Student: What is the target, and where does the binder sit?

Tutor: It is L-dopachrome isomerase from Desulfovibrionaceae. An antibody Fv covers a site made of its N-terminus, several loops and neighboring helices. All structures and binding effects here are computed, with no experimental measurement behind them.

Student: The target sequence is MPFIKVETNVRVRDVAGSTKRLSELAAELLDKPEIYVLAVLEPEKSLIFGGTPDPAAYVTLDSIRLPEDRIPKFSAAVCAFLEKEYSIPGNRVYIAFSDIMPHRFGWDGRTF

The starting Fv, numbered sequentially along each chain, is VH: QVQLQESGPGLVAPSQSLSITCTVSGFSSPMPVDNWVRQPPGKGLEWLGMIFAIGKTNYNSALKSRLSISKDNSKSQVFLKMNSLHTDDTARYYCARKEDLGLEYWGQGTTLTVSS VL: DIVLTQSPASLSASVGETVTITCRASGNIGYSLAWYQQKQGKSPQLLVYSASSLADGVPSRFSGSGSGTQYSLKINSLQPEDFGSYYCQHSYKYIATFGGGTKLEIK

Predicted complex (target, then binder):
Amino acid sequence: MPFIKVETNVRVRDVAGSTKRLSELAAELLDKPEIYVLAVLEPEKSLIFGGTPDPAAYVTLDSIRLPEDRIPKFSAAVCAFLEKEYSIPGNRVYIAFSDIMPHRFGWDGRTF
Amino acid sequence: QVQLQESGPGLVAPSQSLSITCTVSGFSSPMPVDNWVRQPPGKGLEWLGMIFAIGKTNYNSALKSRLSISKDNSKSQVFLKMNSLHTDDTARYYCARKEDLGLEYWGQGTTLTVSS
Amino acid sequence: DIVLTQSPASLSASVGETVTITCRASGNIGYSLAWYQQKQGKSPQLLVYSASSLADGVPSRFSGSGSGTQYSLKINSLQPEDFGSYYCQHSYKYIATFGGGTKLEIK
């Protein structure tokens, strides 16, 4: 069940639409139903990357059964999305990928 | 281990409606996606539709006007209804469950014959 | 609607041979592709999910590959139990379609 979060110092004009497209990206990359995706967009954060406040982002992508061999392609796809949507260059993006064990992931008062 | 079993009417006349029940037993993930698939005699597999754990449905676009998928979580049952049957709806009907991977669990299927 | 074109429709091979079955999508489905095996008179069984990941208990002689619109299932060193029908299936954006199938027969 995917979770994606983007924290960025960039201003986002259409936050709801951009968050929806972020949700769709996570679903497509992970081959998971979008209705099981939780997407978070946090714009206008105070960020310094490499000592400068130029456009930057930190991304978290968590999933049950994260496919290890495709993580490089996920990194490229997320960077392409951030460049297209927010004009953030990929060299100012960190992404943390996490494979979540099902019994340590909860929903609706239960675990997976 | 998850087990699925279909039950249906076997023989139905043209223009009538089909109702098939899939009963699910065994330990299962809380967020499965249940699917209906049919196979006409001697032919390939045809996806009919799916229902998510939260009740949303998606259907094969060619059949959507005649299909309804629903579920009763308290009875661990998934239902297929198909209206306006034709003789070419004769097939083996399967329910299949996706938990994490693909359609990991399949029932044995139940045969529907549509004939006068 | 995305159409899957599976080839060949039938294939004869001997035990010990390596075979490849292909599946072409009419539009980009990314990694949203699975492979199923169906033996005569039995229900389908999942072999490969997400284009290249083996389902639990599937022998390592099976492998899937591809992305975008082109996919393959490879079976190394065929065993007697591998003969049957094979189907690719996409579930891109959770609308699904099966390929037409490949019947793998003993030569």

VH F52 rests against target P33, I35 and Y36. Would F to M at position 52 hurt the binder's grip?

Tutor: Yes, predicted binding weakens, and no reliable pose emerges. Flexible methionine probably replaces the flat ring poorly. The starting design remains our template, the best design so far.

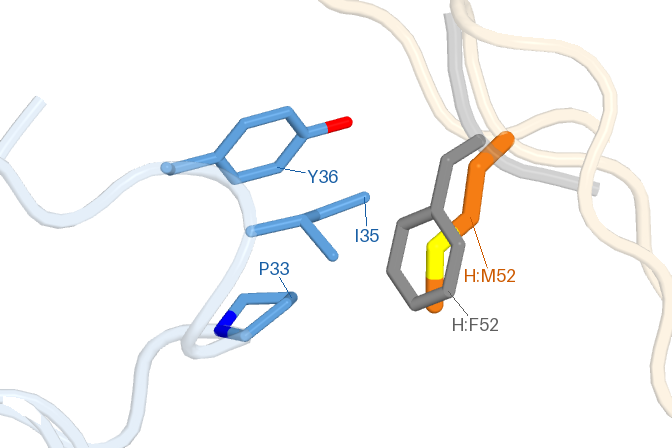
VH F to M at position 52, with the old side chain gray, the new one orange, and target P33, I35 and Y36 blue. Dashes in these pictures mark polar contacts in a single prediction; only those that persist from model to model count as bonds in the text.

Student: VL S50 hydrogen-bonds to target D31. Does S to H at position 50 strengthen or weaken the complex?

Tutor: It weakens the modelled complex, leaving the pose uncertain. Histidine may be too bulky to reproduce serine's short-range bond.

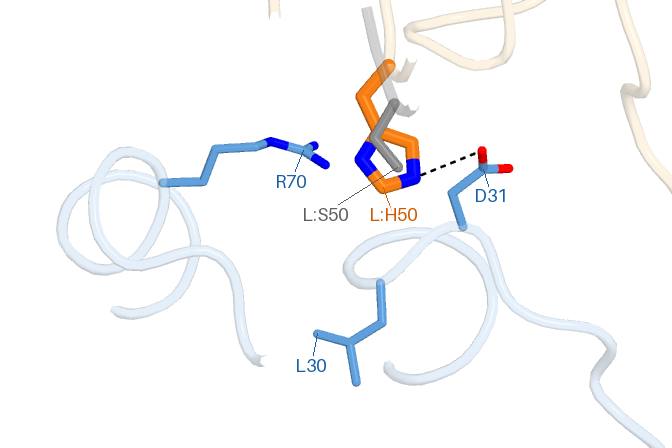
VL S to H at position 50, beside target L30, D31 and R70.

Student: VL S52, D56 and Y92 graze target D69, R65 and E28, respectively. What happens with VH F to Y at position 52, plus VL S to H at position 52, D to Y at position 56 and Y to V at position 92?

Tutor: Predicted binding gets weaker, without a dependable pose. The added hydroxyl might suit VH F52's nonpolar contacts poorly, but no substitution is isolated.

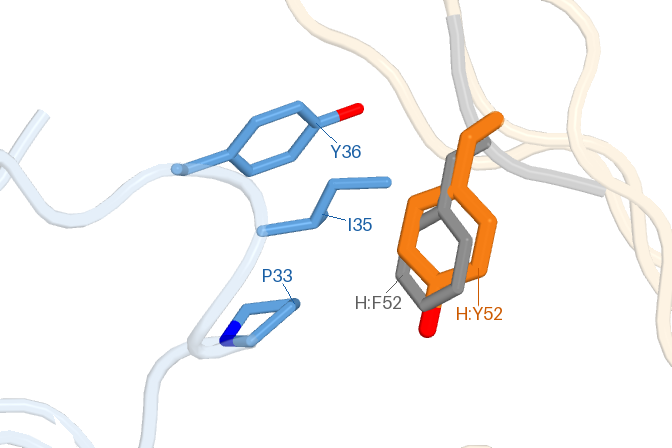
VH F to Y at position 52, beside target P33, I35 and Y36.

Student: VH K98 only brushes target D31. Would K to W at position 98 hurt the grip?

Tutor: No, predicted binding improves greatly. W98 lies against target M1, P33 and Y36, and VH I54 gains contact with target W107. The broad indole probably covers nonpolar surface that lysine leaves unused. This becomes the template.

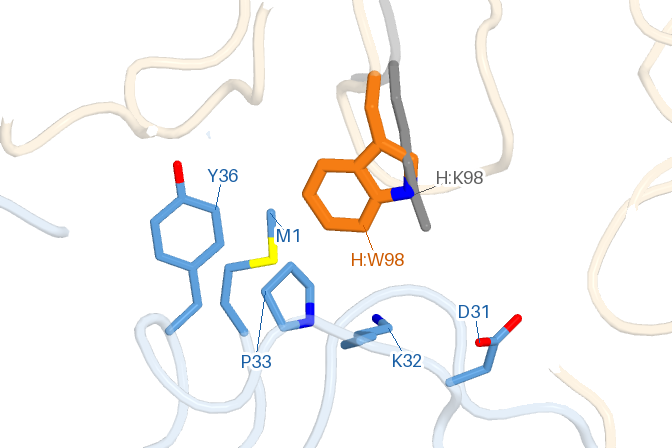
VH K to W at position 98, with target M1, D31, K32, P33 and Y36.

Student: VH F52 still meets target P33, I35 and Y36. Does F to W at position 52 strengthen or weaken the complex?

Tutor: It weakens it sharply in the prediction, with no trustworthy pose. Since methionine also loses, the spot seems to need phenylalanine's shape, beyond mere hydrophobicity.

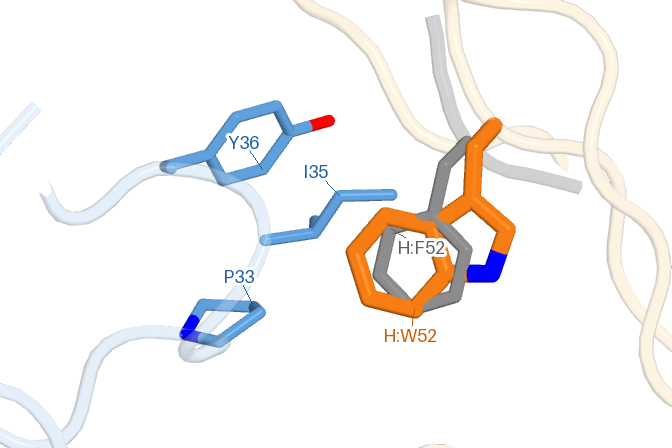
VH F to W at position 52, beside target P33, I35 and Y36.

Student: VH P30 touches target W107, R110, T111 and F112; VH I54 touches I35 and W107; VH D100 forms salt bridges with K32 and R65. What happens with VH P to F at position 30, F to G at position 52, I to R at position 54 and D to T at position 100?

Tutor: Predicted binding gets much weaker, and the placement is unresolved. Losing both nonpolar packing and charge pairing could explain it, though the blame cannot be divided.

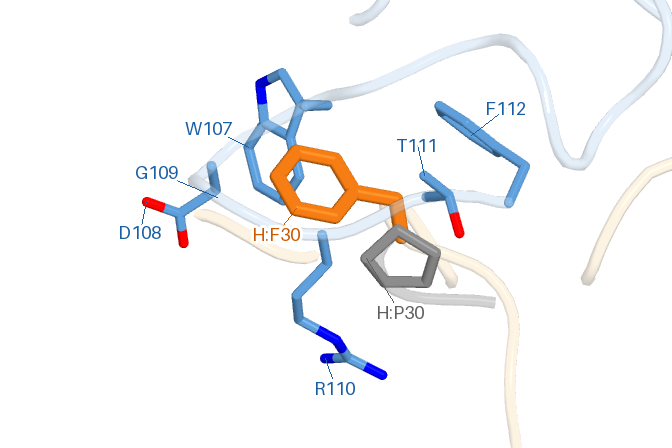
VH P to F at position 30, laid onto the earlier pose beside target W107 through F112.

Student: Would VH P to V at position 30 alone, against that same patch, hurt the grip?

Tutor: Yes, severely, by prediction, and no convincing pose remains. Valine is similar in size, so proline's ring or its restraint on the backbone probably matters.

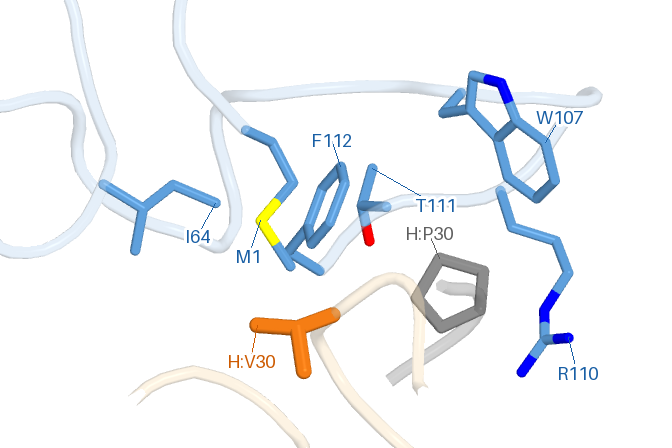
VH P to V at position 30, laid onto the earlier pose near target W107, R110, T111 and F112.

Student: VH A53 contacts target Y36 and W107, and VH W98 covers M1, P33 and Y36. VL Y31 skims D31, R70 and K73, while VL Y94 meets P33 and E34. Do VH A to Y at position 53 and W to L at position 98, with VL Y to W at position 31 and Y to L at position 94, strengthen or weaken the complex?

Tutor: They are predicted to weaken it greatly, with no clear pose. Crowding at VH 53 and lost coverage at VH 98 are plausible but unseparated causes.

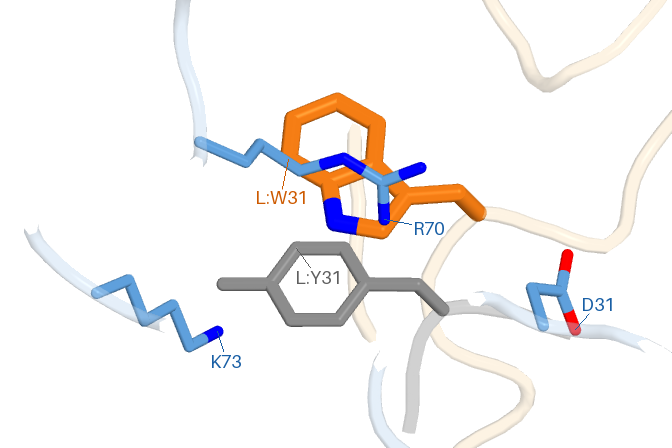
VL Y to W at position 31, near target D31, R70 and K73.

Student: VH S29 grazes target R110 and F112, VH P32's backbone bonds to Y36, and VL S32 bonds to D31. What happens with VH S to Y at position 29, P to R at position 32 and F to V at position 52, plus VL S to V at position 32?

Tutor: Expected binding falls steeply, and the pose is doubtful. The valines remove a ring and a hydrogen-bonding hydroxyl, though any of these substitutions could contribute.

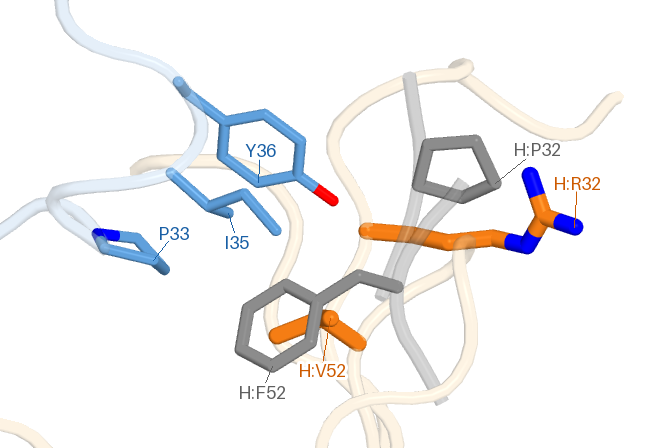
VH F to V at position 52 and P to R at position 32, with target P33, I35 and Y36.

Student: VH A53 bonds to target Y36 through its backbone and nestles against Y36 and W107. Would A to K at position 53 hurt the grip?

Tutor: Yes, predicted binding is far weaker, without a settled pose. A long, charged chain probably fits badly against those rings.

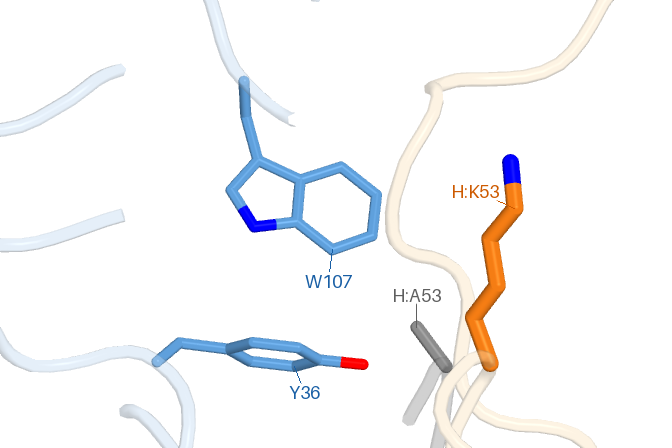
VH A to K at position 53, beside target Y36 and W107.

Student: VH P30 lies beside target R110 and the aromatics W107 and F112. Does P to E at position 30 strengthen or weaken the complex?

Tutor: It greatly weakens the computed complex, giving no credible pose. Any attraction to arginine apparently cannot make up for losing proline.

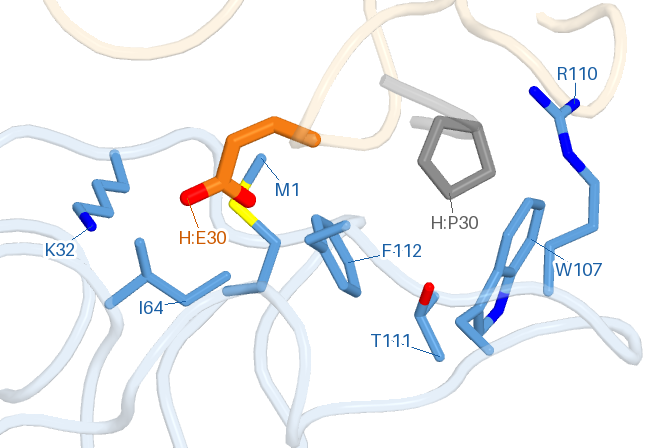
VH P to E at position 30, laid onto the earlier pose near target W107, R110, T111 and F112.

Student: VH M31 leans on target Y36, W107 and F112. What happens if we go with M to Q at position 31?

Tutor: Predicted binding improves. Q31 keeps those contacts and hydrogen-bonds to target M1's backbone, while VL D56 gains a salt bridge with target R65. Glutamine probably helps by offering similar reach with a polar tip. This is the new template.

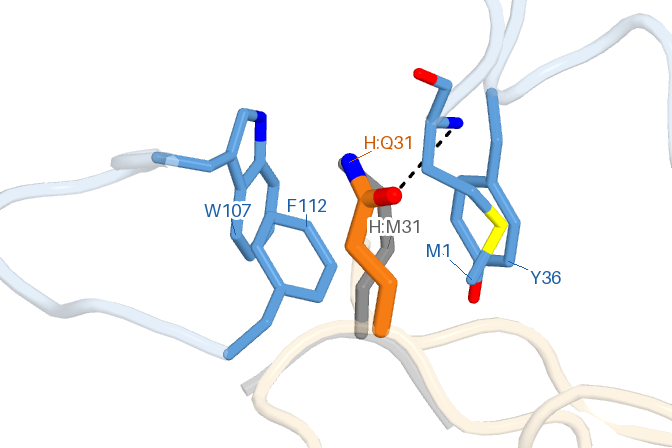
VH M to Q at position 31, with target M1, Y36, W107 and F112.

Student: VH Q31 and W98 both meet target M1 and Y36, VH L101 touches R65, and VL Y92 brushes E28. Would VH Q to I at position 31, W to Q at position 98 and L to E at position 101, with VL Y to K at position 92, hurt the grip?

Tutor: Yes, heavily, in the model, and the pose becomes unreliable. Giving up both earlier gains is a likely reason, though the new charges may also matter.

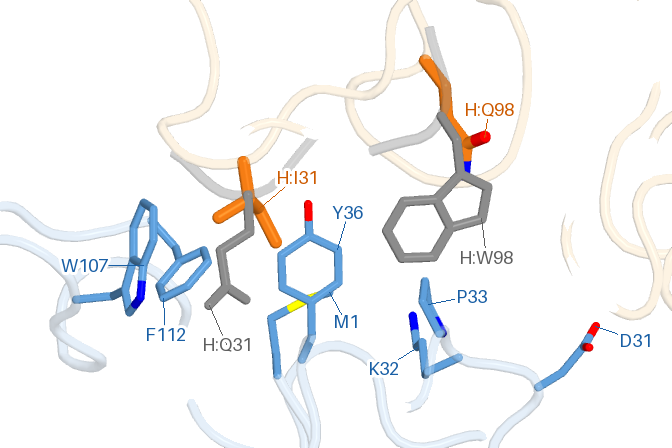
VH Q to I at position 31 and W to Q at position 98, near target M1, P33, Y36, W107 and F112.

Student: VL Y31 lies against target R70. Does Y to F at position 31 strengthen or weaken the complex?

Tutor: Neither; predicted binding is about the same. F31 only skims target D31, R70 and K73, suggesting the hydroxyl adds little here. The template keeps tyrosine.

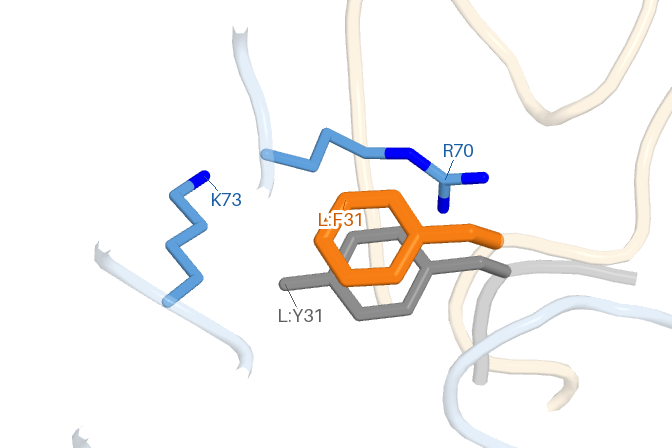
VL Y to F at position 31, beside target R70 and K73.

Student: VH A53 still touches target Y36 and W107. What happens with A to G at position 53?

Tutor: Predicted binding gets much weaker. The backbone bond to Y36 survives, but the packing on both rings disappears, as does VH V33's contact with Y36. Alanine's methyl seems to fill a small space, and glycine may also loosen the loop.

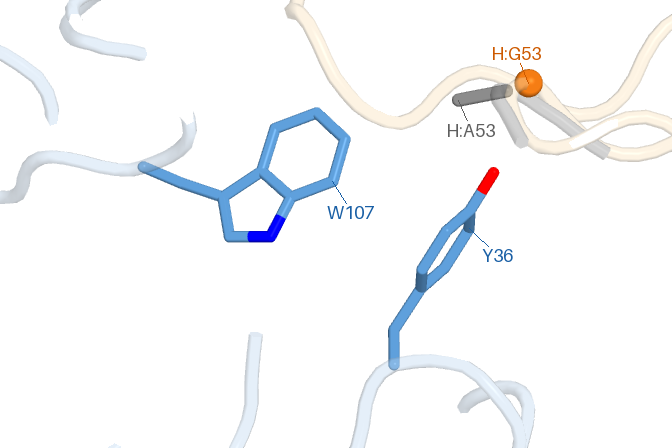
VH A to G at position 53, beside target Y36 and W107.

Student: VH P32's backbone bonds to target Y36. VL G30 and S53 have no lasting contacts, and VL Y94 touches P33 and E34, bonding to the latter's backbone. Would VH P to T at position 32, with VL G to V at position 30, S to R at position 53 and Y to D at position 94, hurt the grip?

Tutor: No, predicted binding improves, and all are kept. VH T32 retains the backbone bond. VL V30 reaches target E28, and VL R53 touches P67 and forms a salt bridge with D69, despite sitting near positively charged R70. VL D94 keeps only P33. VH D100 gains target M1 and VL Y31 gains D31 and a bond to L29's backbone, while VH V33 loses Y36. The wider contact may outweigh the losses, but no single substitution can be credited.

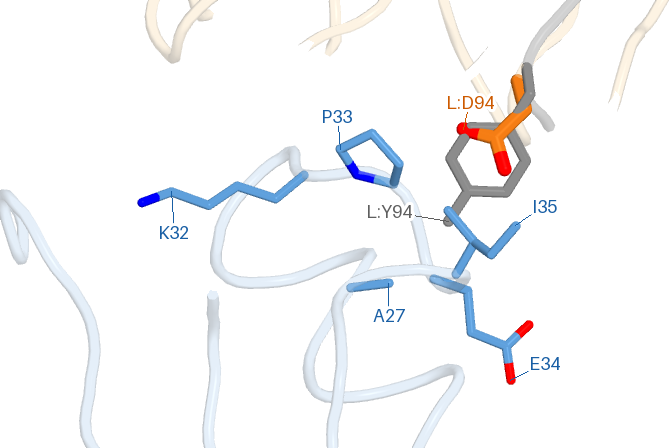
VL Y to D at position 94, with target A27, K32, P33, E34 and I35.

Student: Which design is best overall?

Tutor: That last variant, with a confidently modelled interface and far better predicted binding than the start. It carries VH Q31, T32 and W98, and VL V30, R53 and D94.

Its sequence is VH: QVQLQESGPGLVAPSQSLSITCTVSGFSSPQTVDNWVRQPPGKGLEWLGMIFAIGKTNYNSALKSRLSISKDNSKSQVFLKMNSLHTDDTARYYCARWEDLGLEYWGQGTTLTVSS VL: DIVLTQSPASLSASVGETVTITCRASGNIVYSLAWYQQKQGKSPQLLVYSASRLADGVPSRFSGSGSGTQYSLKINSLQPEDFGSYYCQHSYKDIATFGGGTKLEIK

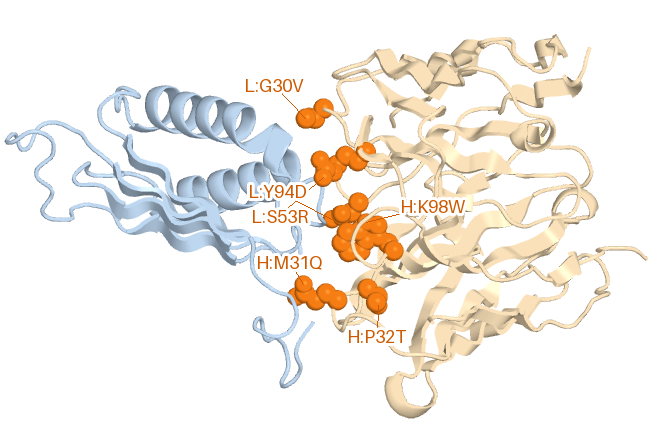
The final complex, with the target pale blue, the binder pale orange and side chains differing from the start as orange spheres.

Student: So what does this target want?

Tutor: The predictions favor closely fitted packing around target M1, P33, I35, Y36, W107 and F112. In VH, that means proline at 30, phenylalanine at 52, alanine at 53, tryptophan's broad ring at 98, and glutamine at 31 to bond with M1's backbone.

Around that core, they favor small VL S50 beside target D31. VH D100 pairing with target K32 and R65, and VL R53 with D69, also look suitable, though neither is tested alone. VL 31 tolerates tyrosine or phenylalanine. Avoid replacing VH P30 or F52, even with similar residues, lengthening or removing VH A53's methyl, or adding bulk at VL 50.